A leucine lay at the heart of the site on the target, a gammaproteobacterial homolog of the co-chaperone HscB, within a largely helical, hydrophobic patch bordered by charged residues. A 93-residue minibinder met this patch with its second and third helices. All structures and outcomes were computed, and none was measured.

Target sequence: MQATDLTSSYFELFGLPVCFDIDTRALAERYRELQRVVHPDRFATAADAERRLSMQLATRVNEGFRTLKDPLARARYLLELKGVALDDADTRLDGGFLMQQMELRERMDAVKGSADAGQRLHELHGDIRQLERQLVDELATLFADGSPQALRQARDASRKLQFFHRLGEELAQLDDELAGS

Starting binder sequence: SDDAFTAGMSPKERKENRKEKELHAAQAVIARRTIRQLADPDISPPQRRAAVNALKLLVALMKIAKKQMKNPERAKRAQENIKHAEKVIKKNS

The predicted pose of the binder on its target:
Amino acid sequence: MQATDLTSSYFELFGLPVCFDIDTRALAERYRELQRVVHPDRFATAADAERRLSMQLATRVNEGFRTLKDPLARARYLLELKGVALDDADTRLDGGFLMQQMELRERMDAVKGSADAGQRLHELHGDIRQLERQLVDELATLFADGSPQALRQARDASRKLQFFHRLGEELAQLDDELAGS
Amino acid sequence: SDDAFTAGMSPKERKENRKEKELHAAQAVIARRTIRQLADPDISPPQRRAAVNALKLLVALMKIAKKQMKNPERAKRAQENIKHAEKVIKKNS
């Protein structure tokens, strides 16, 4: 498990506080700064082993950046750091969320056969993005609380966000299919 | 020199020793360069932060490599390099 292989966290790698609500502009700035130090281009005349090591360092920096840049990946990483098992096999979610998912699925199924498919698709994209934003805001609140109950709720919220990410991918595929028609 | 340590090695063992030697040297060079950046009196706060974080990452890799080292003199030198880098990190953190 990549999170447990490090003696320090990706947050510390970029000099950021270990928390969910990080300054992503600072993250990007720290990423560029660190890459300038470790990138192989600085070793153009160096021995092959030095260039290979530099590439290994750059790869780790890239992995850390991708993990912290994405709110879902960041949340899952932070849960692992705090010792909360992700248990991806557990699909149990509250009834309100399940009702919401059923409604979104029905709306998506209705797009292909409708005269106003483009408008329905646009509205669905917007609604999904808004729901994702709400979950990211919830994650920020829960991680700020930090209690064991809040962390379990953060795990649940991250599972919900994962469902929306999958829906978003499906919707993008449908969008491509309709554009190609 | 490494003559006594390398005597009698199989081709496989010799290849592994060469890789270990090259990795150790590369880690030492990059660590020294990063430490020199931190010693620059004109280093900016962002440059210092980046150099410290790069050195932390390198130390983690040096520790992994040291655990796998077969040459005891190289392992001792690696440990000295790790301790020095950790002191520099602490001073600049």
């Amino acid at each position: 498990m990549q999170a447990t292989d490090l003696t320090s966290s990706y947050f510390e790698l970029f000099g950021l506080p270990v928390c969910f609500d990080i300054d992503t502009r600072a993250l990007a700035e720290r990423y560029r700064e660190l890459q300038r130090v470790v990138h192989p281009d600085r070793f153009a005349t160096a021995a092959d082993a030095e260039r290979r090591l530099s590439m290994q360092l750059a790869t780790r920096v890239n992995e850390g950046f991708r993990t912290l840049k994405d709110p879902l990946a960041r949340a899952r990483y932070l849960l692992e750091l705090k010792g909360v098992a992700l248990d991806d096999a557990d699909t149990r979610l509250d009834g309100g969320f399940l009702m919401q998912q059923m409604e979104l699925r029905e709306r998506m199924d209705a797009v292909k056969g409708s005269a106003d498919a483009g408008q329905r698709l646009h509205e669905l994209h917007g609604d999904i993005r808004q729901l994702e934003r709400q979950l990211v805001d919830e994650l920020a609140t829960l991680f700020a609380d930090g209690s064991p109950q809040a962390l379990r709720q953060a795990r649940d919220a991250s599972r919900k966000l994962q469902f929306f990410h999958r829906l978003g991918e499906e919707l993008a595929q449908l969008d491509d299919e309709l554009a190609g028609s | 020199s490494d003559d006594a340590f390398t005597a009698g090695m199989s081709p496989k063992e010799r290849k592994e020793n060469r890789k270990e030697k090259e990795l150790h040297a590369a880690q030492a060079v990059i660590a020294r360069r990063t430490i020199r950046q931190l010693a620059d009196p004109d280093i900016s706060p962002p440059q210092r932060r980046a150099a410290v974080n790069a050195l932390k990452l390198l130390v983690a890799l040096m520790k992994i490599a040291k655990k796998q080292m077969k040459n005891p003199e190289r392992a001792k030198r690696a440990q000295e390099n790790i301790k020095h880098a950790e002191k520099v990190i602490k001073k600049n953190s």

Round 1 introduced A60E/I64E at two binder positions in helix 3 that had no lasting target contact. The mutant was predicted to bind more avidly than the starting design and became the running best. Binder E60 lay against target S8 and formed a salt bridge with target R60, a likely source of the gain, since E64 found no steady partner.

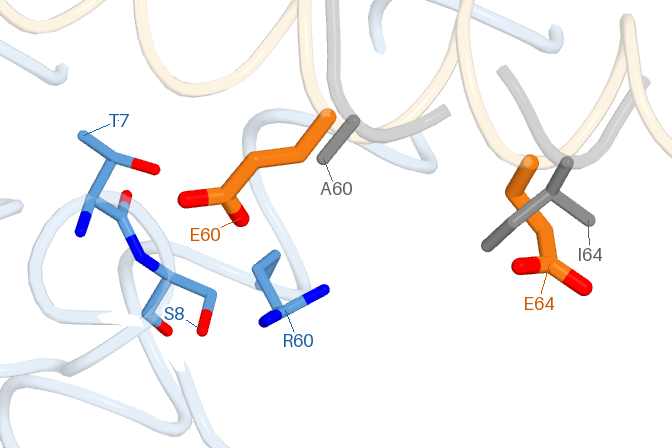
A60E/I64E is shown with old side chains in gray, new ones in orange, and target T7, S8 and R60 in blue. These views use one predicted model apiece and draw its polar contacts as dashes; the text counts only contacts that most of the models share.

Round 2 tested E22Q/A26V in helix 2, where E22 had grazed target A49 and R52, and A26 had rested on target A49 and E50. The modelled interface was far less stable, and the pair was discarded. No reliable pose emerged, although a branched valine may have been too bulky for this close approach.

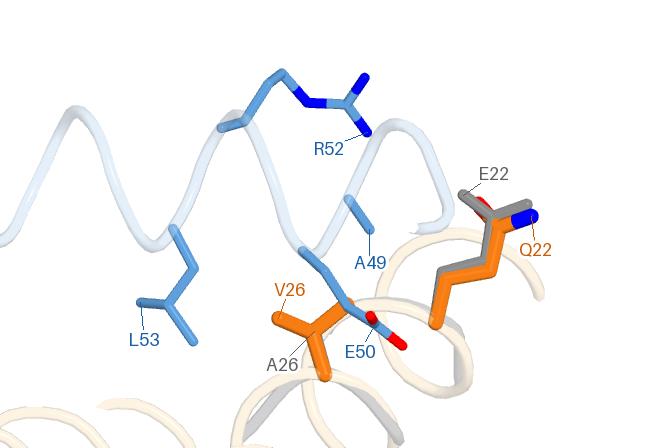
E22Q/A26V is overlaid on the earlier pose beside target A49, E50, R52 and L53.

In round 3, T6D/R33I changed a helix 1 threonine without steady target contact and an arginine that brushed target R42 and F43. So edited, the binder was expected to bind much less strongly and was dropped. It could not be placed with confidence, leaving the cause unresolved.

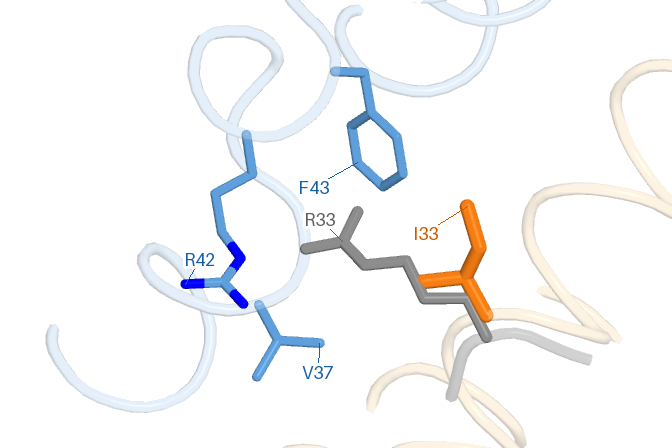
R33I is shown with target V37, R42 and F43.

Round 4 made V29H/L57E. Binder V29 had touched target E50, and binder L57 had nestled against target L13, L57 and R60. Relative to the running best, the pair greatly weakened the predicted association and was rejected. The pose was uncertain, but a carboxylate pressed against leucines would probably shed water at considerable cost.

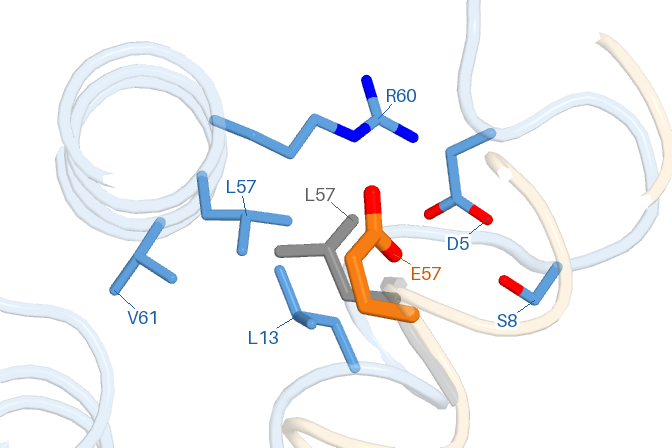
Binder L57E is shown with target L13, L57, R60 and V61.

Round 5 combined R33I/R49E. Binder R33 had skimmed target R42 and F43, while R49 had lain along target R30 and formed a salt bridge with target E33. This form was computed to grip far less tightly and was set aside. No dependable pose resulted; repulsion between binder E49 and target E33 was possible, but R33I was also common to this loss and that of round 3.

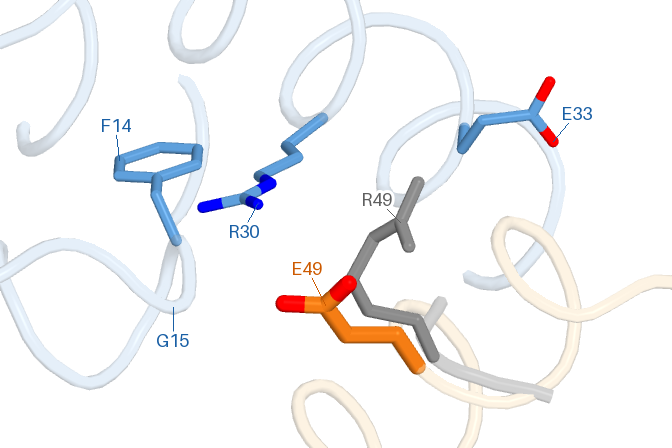
R49E is shown with target F14, G15, R30 and E33.

Round 6 applied I30A/L61A. Binder I30 had contacted target F43, E50 and L53, and L61 had contacted target Q56 and L57. The mutant was predicted to bind far less avidly and was not retained. Its placement was unreliable, but shortening both side chains presumably left hydrophobic surface uncovered.

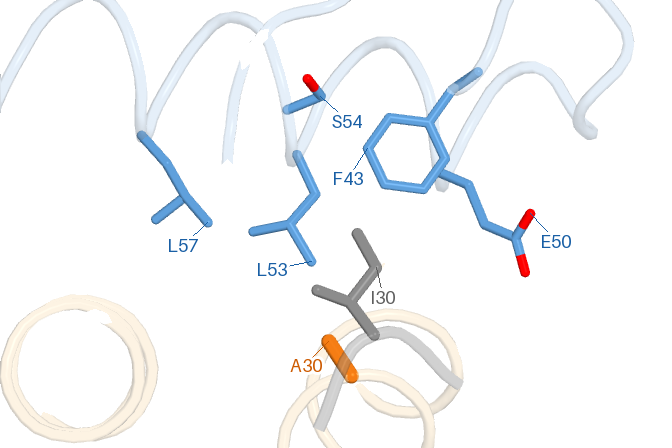
I30A is shown with target F43, E50, L53 and L57.

Round 7 introduced V29S/L61Y, replacing the valine on target E50 and the leucine on target Q56 and L57. The modelled interface was far more stable, and this design became the running best. Binder S29 added a hydrogen bond to target E50, while Y61 kept the leucine's partners. A hydroxyl beside the carboxylate and a broader ring on the patch could each have helped.

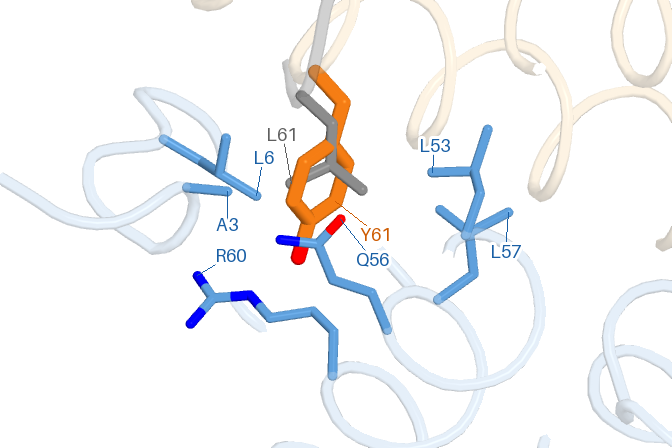
L61Y is shown with target L6, L53, Q56, L57 and R60.

Round 8 tested N53F/A54M. Binder N53 had lightly touched target L13, F14, G15 and L34, and A54 had sat on target V37. With these mutations, the binder was expected to bind much less strongly and was discarded. Binder F53 reached target L13, F14 and L34, and M54 reached target V37, V38 and L57. However, binder R49, L57 and Y61 lost packing against target R30, L13 and Q56, respectively, suggesting that the added bulk displaced helix 3.

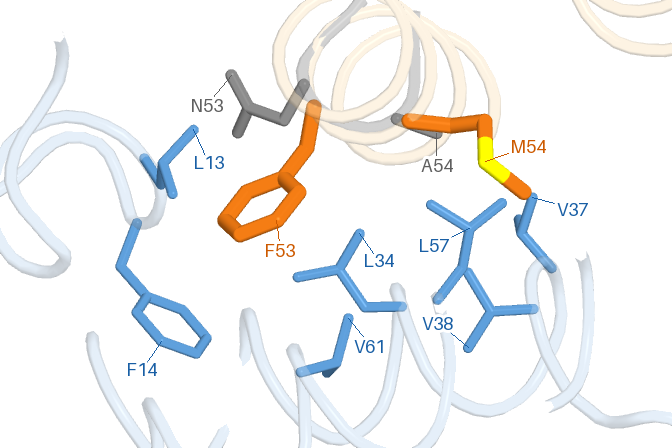
N53F/A54M is shown with target L13, F14, L34, V37, V38 and L57.

In round 9, T34F/A51L replaced a threonine with no steady partner and an alanine that just reached target V37. The pair strengthened the predicted association and was carried forward as the running best. Both new side chains settled on target V37, F34 also met target L57, and binder L58 gained target L53, although binder A54 left target V37. Fuller coverage of the hydrophobic patch probably explained the gain.

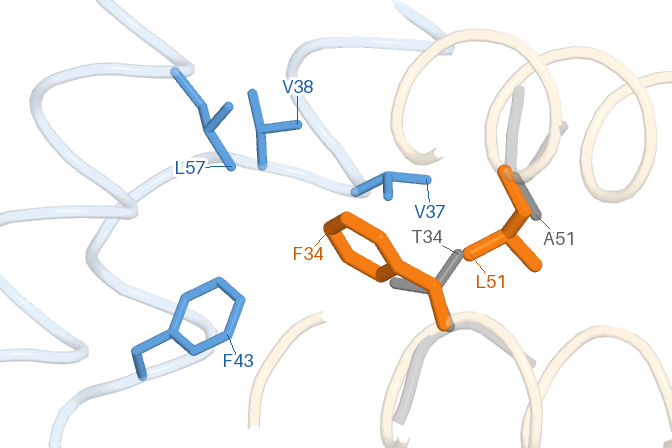
T34F/A51L is shown with target V37, V38, F43 and L57.

Round 10 made A50L/L58F at binder positions resting on target E33 and L53, respectively. This form was computed to grip far less tightly and was rejected. Binder L50 added target R30 and F58 added target L57, but binder R49 lost target R30 and E33, and Q27 lost target L53. The larger side chains may have crowded out their neighbors.

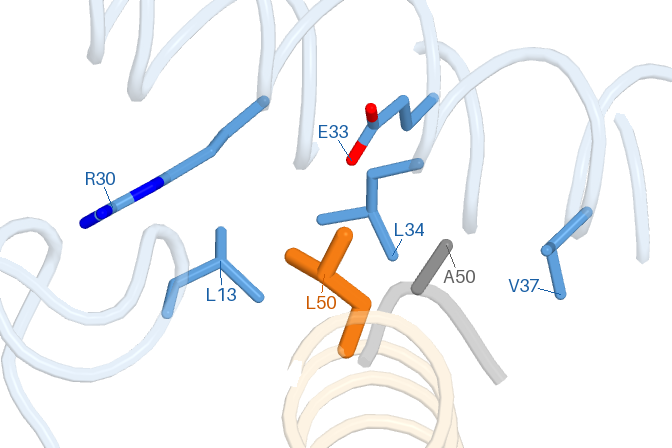
A50L is shown with target R30, E33, L34 and V37.

Round 11 applied A26R/E64D. Binder A26 had abutted target A49 and E50, and E64 by then touched target M1. The mutant was predicted to bind far less avidly and was dropped. Binder R26 reached target L53 but approached the like charge of target R52, binder Q27 and L58 lost target L53, and D64 had no steady contact. Crowding and repulsion were both plausible causes.

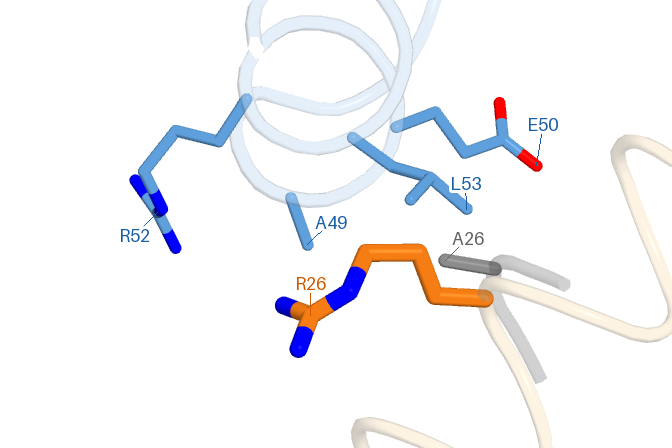
A26R is shown with target A49, E50, R52 and L53.

Round 12 combined A50L/Y61K, altering the alanine on target E33 and the tyrosine on target L6, Q56 and L57. The modelled interface was far less stable, so the running best stood. Binder L50 spread onto target R30 and L34, R49 again lost its salt bridge, and K61 only grazed target Q56 and L57. Excess bulk at position 50 may have compounded the loss of aromatic packing.

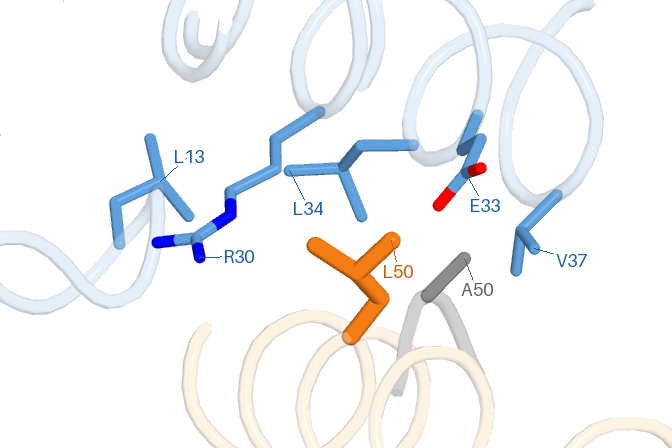
A50L is shown with target L13, R30, E33 and L34.

Round 13 tested S29K/N53P. Binder S29 had hydrogen-bonded to target E50, and N53 to the backbone of target L13. So edited, the binder was expected to bind about as strongly and was not adopted. Both hydrogen bonds disappeared, but K29 stayed against target E50 and P53 met target L13 and L34. Either the bonds mattered little, or complementary charge and compact packing made up for them.

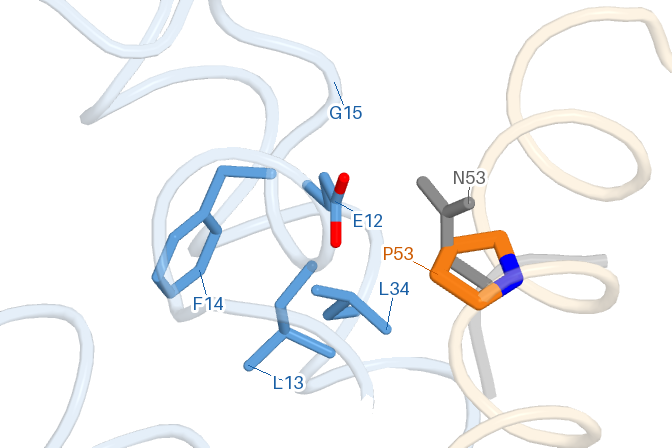
N53P is shown with target E12, L13, F14, G15 and L34.

Round 14 introduced Q27D/Y61L, changing the glutamine on target L53 and the tyrosine on target L6, Q56 and L57. Relative to the running best, the pair weakened the predicted association and was set aside. Binder D27 scarcely reached target L53 and L61 no longer met target L6, so reduced reach at either position could have been responsible.

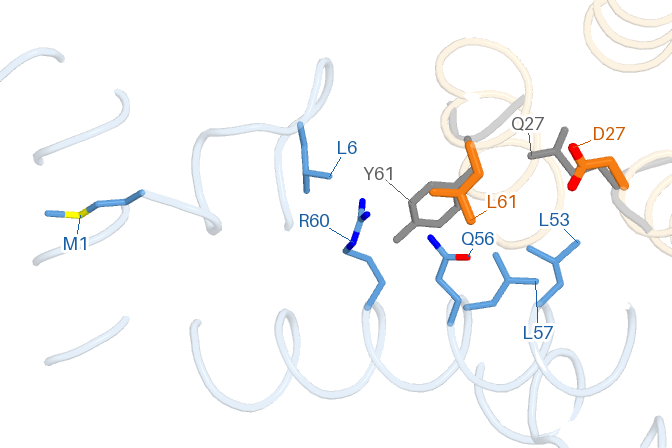
Q27D/Y61L is shown with target L6, L53, Q56 and L57.

In round 15, E60A/Y61K replaced the same tyrosine and a glutamate that by then touched target L6 and hydrogen-bonded to the backbone and side chain of target T7. This form was computed to grip less tightly and was discarded. Binder A60 had no steady partner, and K61 lay on target L53 and Q56. Release of the target's N-terminal loop probably contributed.

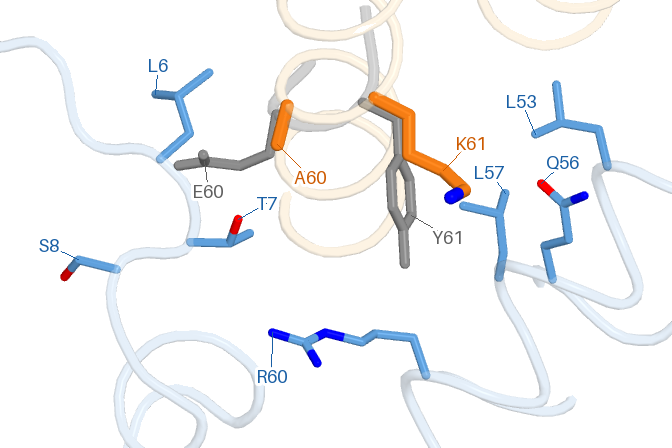
E60A/Y61K is shown with target L6, T7, L53, Q56 and L57.

Round 16 made E22I/R49N at binder residues that had formed salt bridges with target R52 and E33, respectively. The mutant was predicted to bind much as the running best did and did not replace it. Binder I22 merely brushed target A49, and N49 had no lasting contact. These peripheral bridges seemed to add little, perhaps in part because binder R49 had also sat near the like charge of target R30.

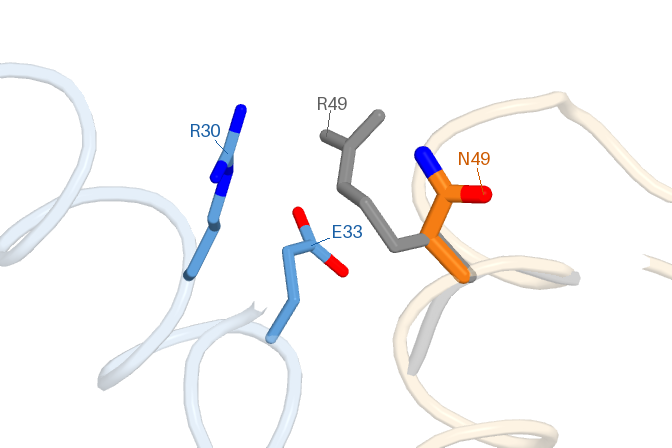
R49N is shown with target R30 and E33.

Round 17 applied A26Y/E64K to the alanine on target A49 and E50 and the glutamate on target M1. The modelled interface was less stable, and the pair was rejected. Binder Y26 added target A47 and K64 skimmed target D5 and L6, while binder S29 and L58 lost packing on target E50 and L53, respectively. The ring may have wedged the helices apart.

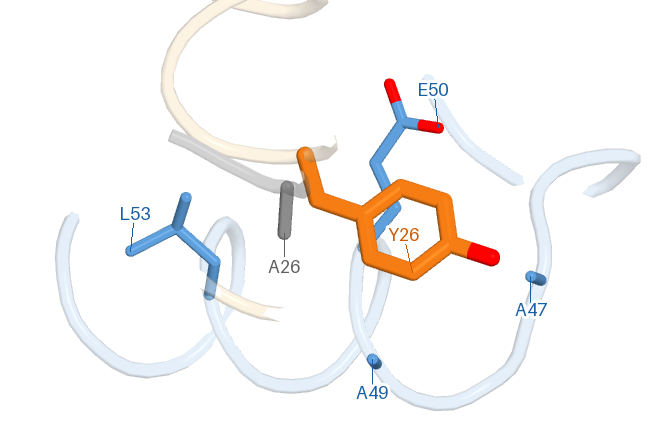
A26Y is shown with target A47, A49, E50 and L53.

The best design overall was that of round 9, carrying V29S/T34F/A51L/A60E/L61Y/I64E. It was predicted to bind far better than the starting design, with a confidently modelled interface.

Final binder sequence: SDDAFTAGMSPKERKENRKEKELHAAQASIARRFIRQLADPDISPPQRRALVNALKLLVEYMKEAKKQMKNPERAKRAQENIKHAEKVIKKNS

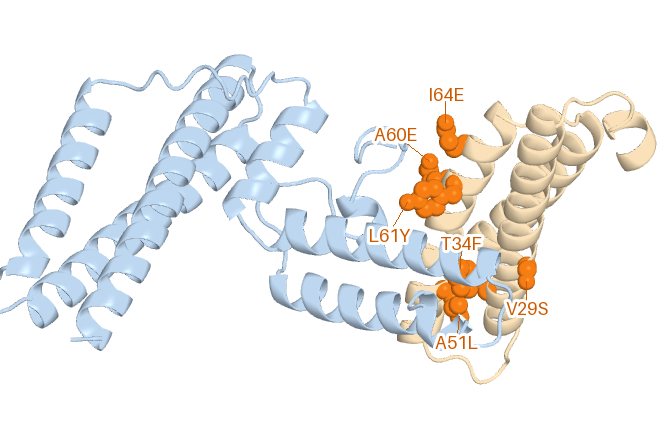
The final complex is shown with the target in pale blue, the binder in pale orange, and side chains that differ from the start as orange spheres.

The predictions favored a hydrophobic center, with binder I30, F34, L51, L57 and L58 covering target L13, V37, F43, L53 and L57, and a tyrosine at binder position 61 spanning target L6, Q56 and L57. Around it, they favored a glutamate at 60 for the target's N-terminal loop, a polar residue at 29 facing target E50, and retention of binder Q27 on target L53 and binder R33 beside target R42 and F43. The salt bridges of binder E22 and R49 appeared dispensable. Changes to avoid were bulk at binder A26, A50 or the N53/A54 pair, charge at 57 or 61, and truncation of 30 and 61 together. Because every mutation came with a partner, these preferences remained inferences, but larger side chains generally fared better where they filled open hydrophobic space than where an alanine already fitted closely.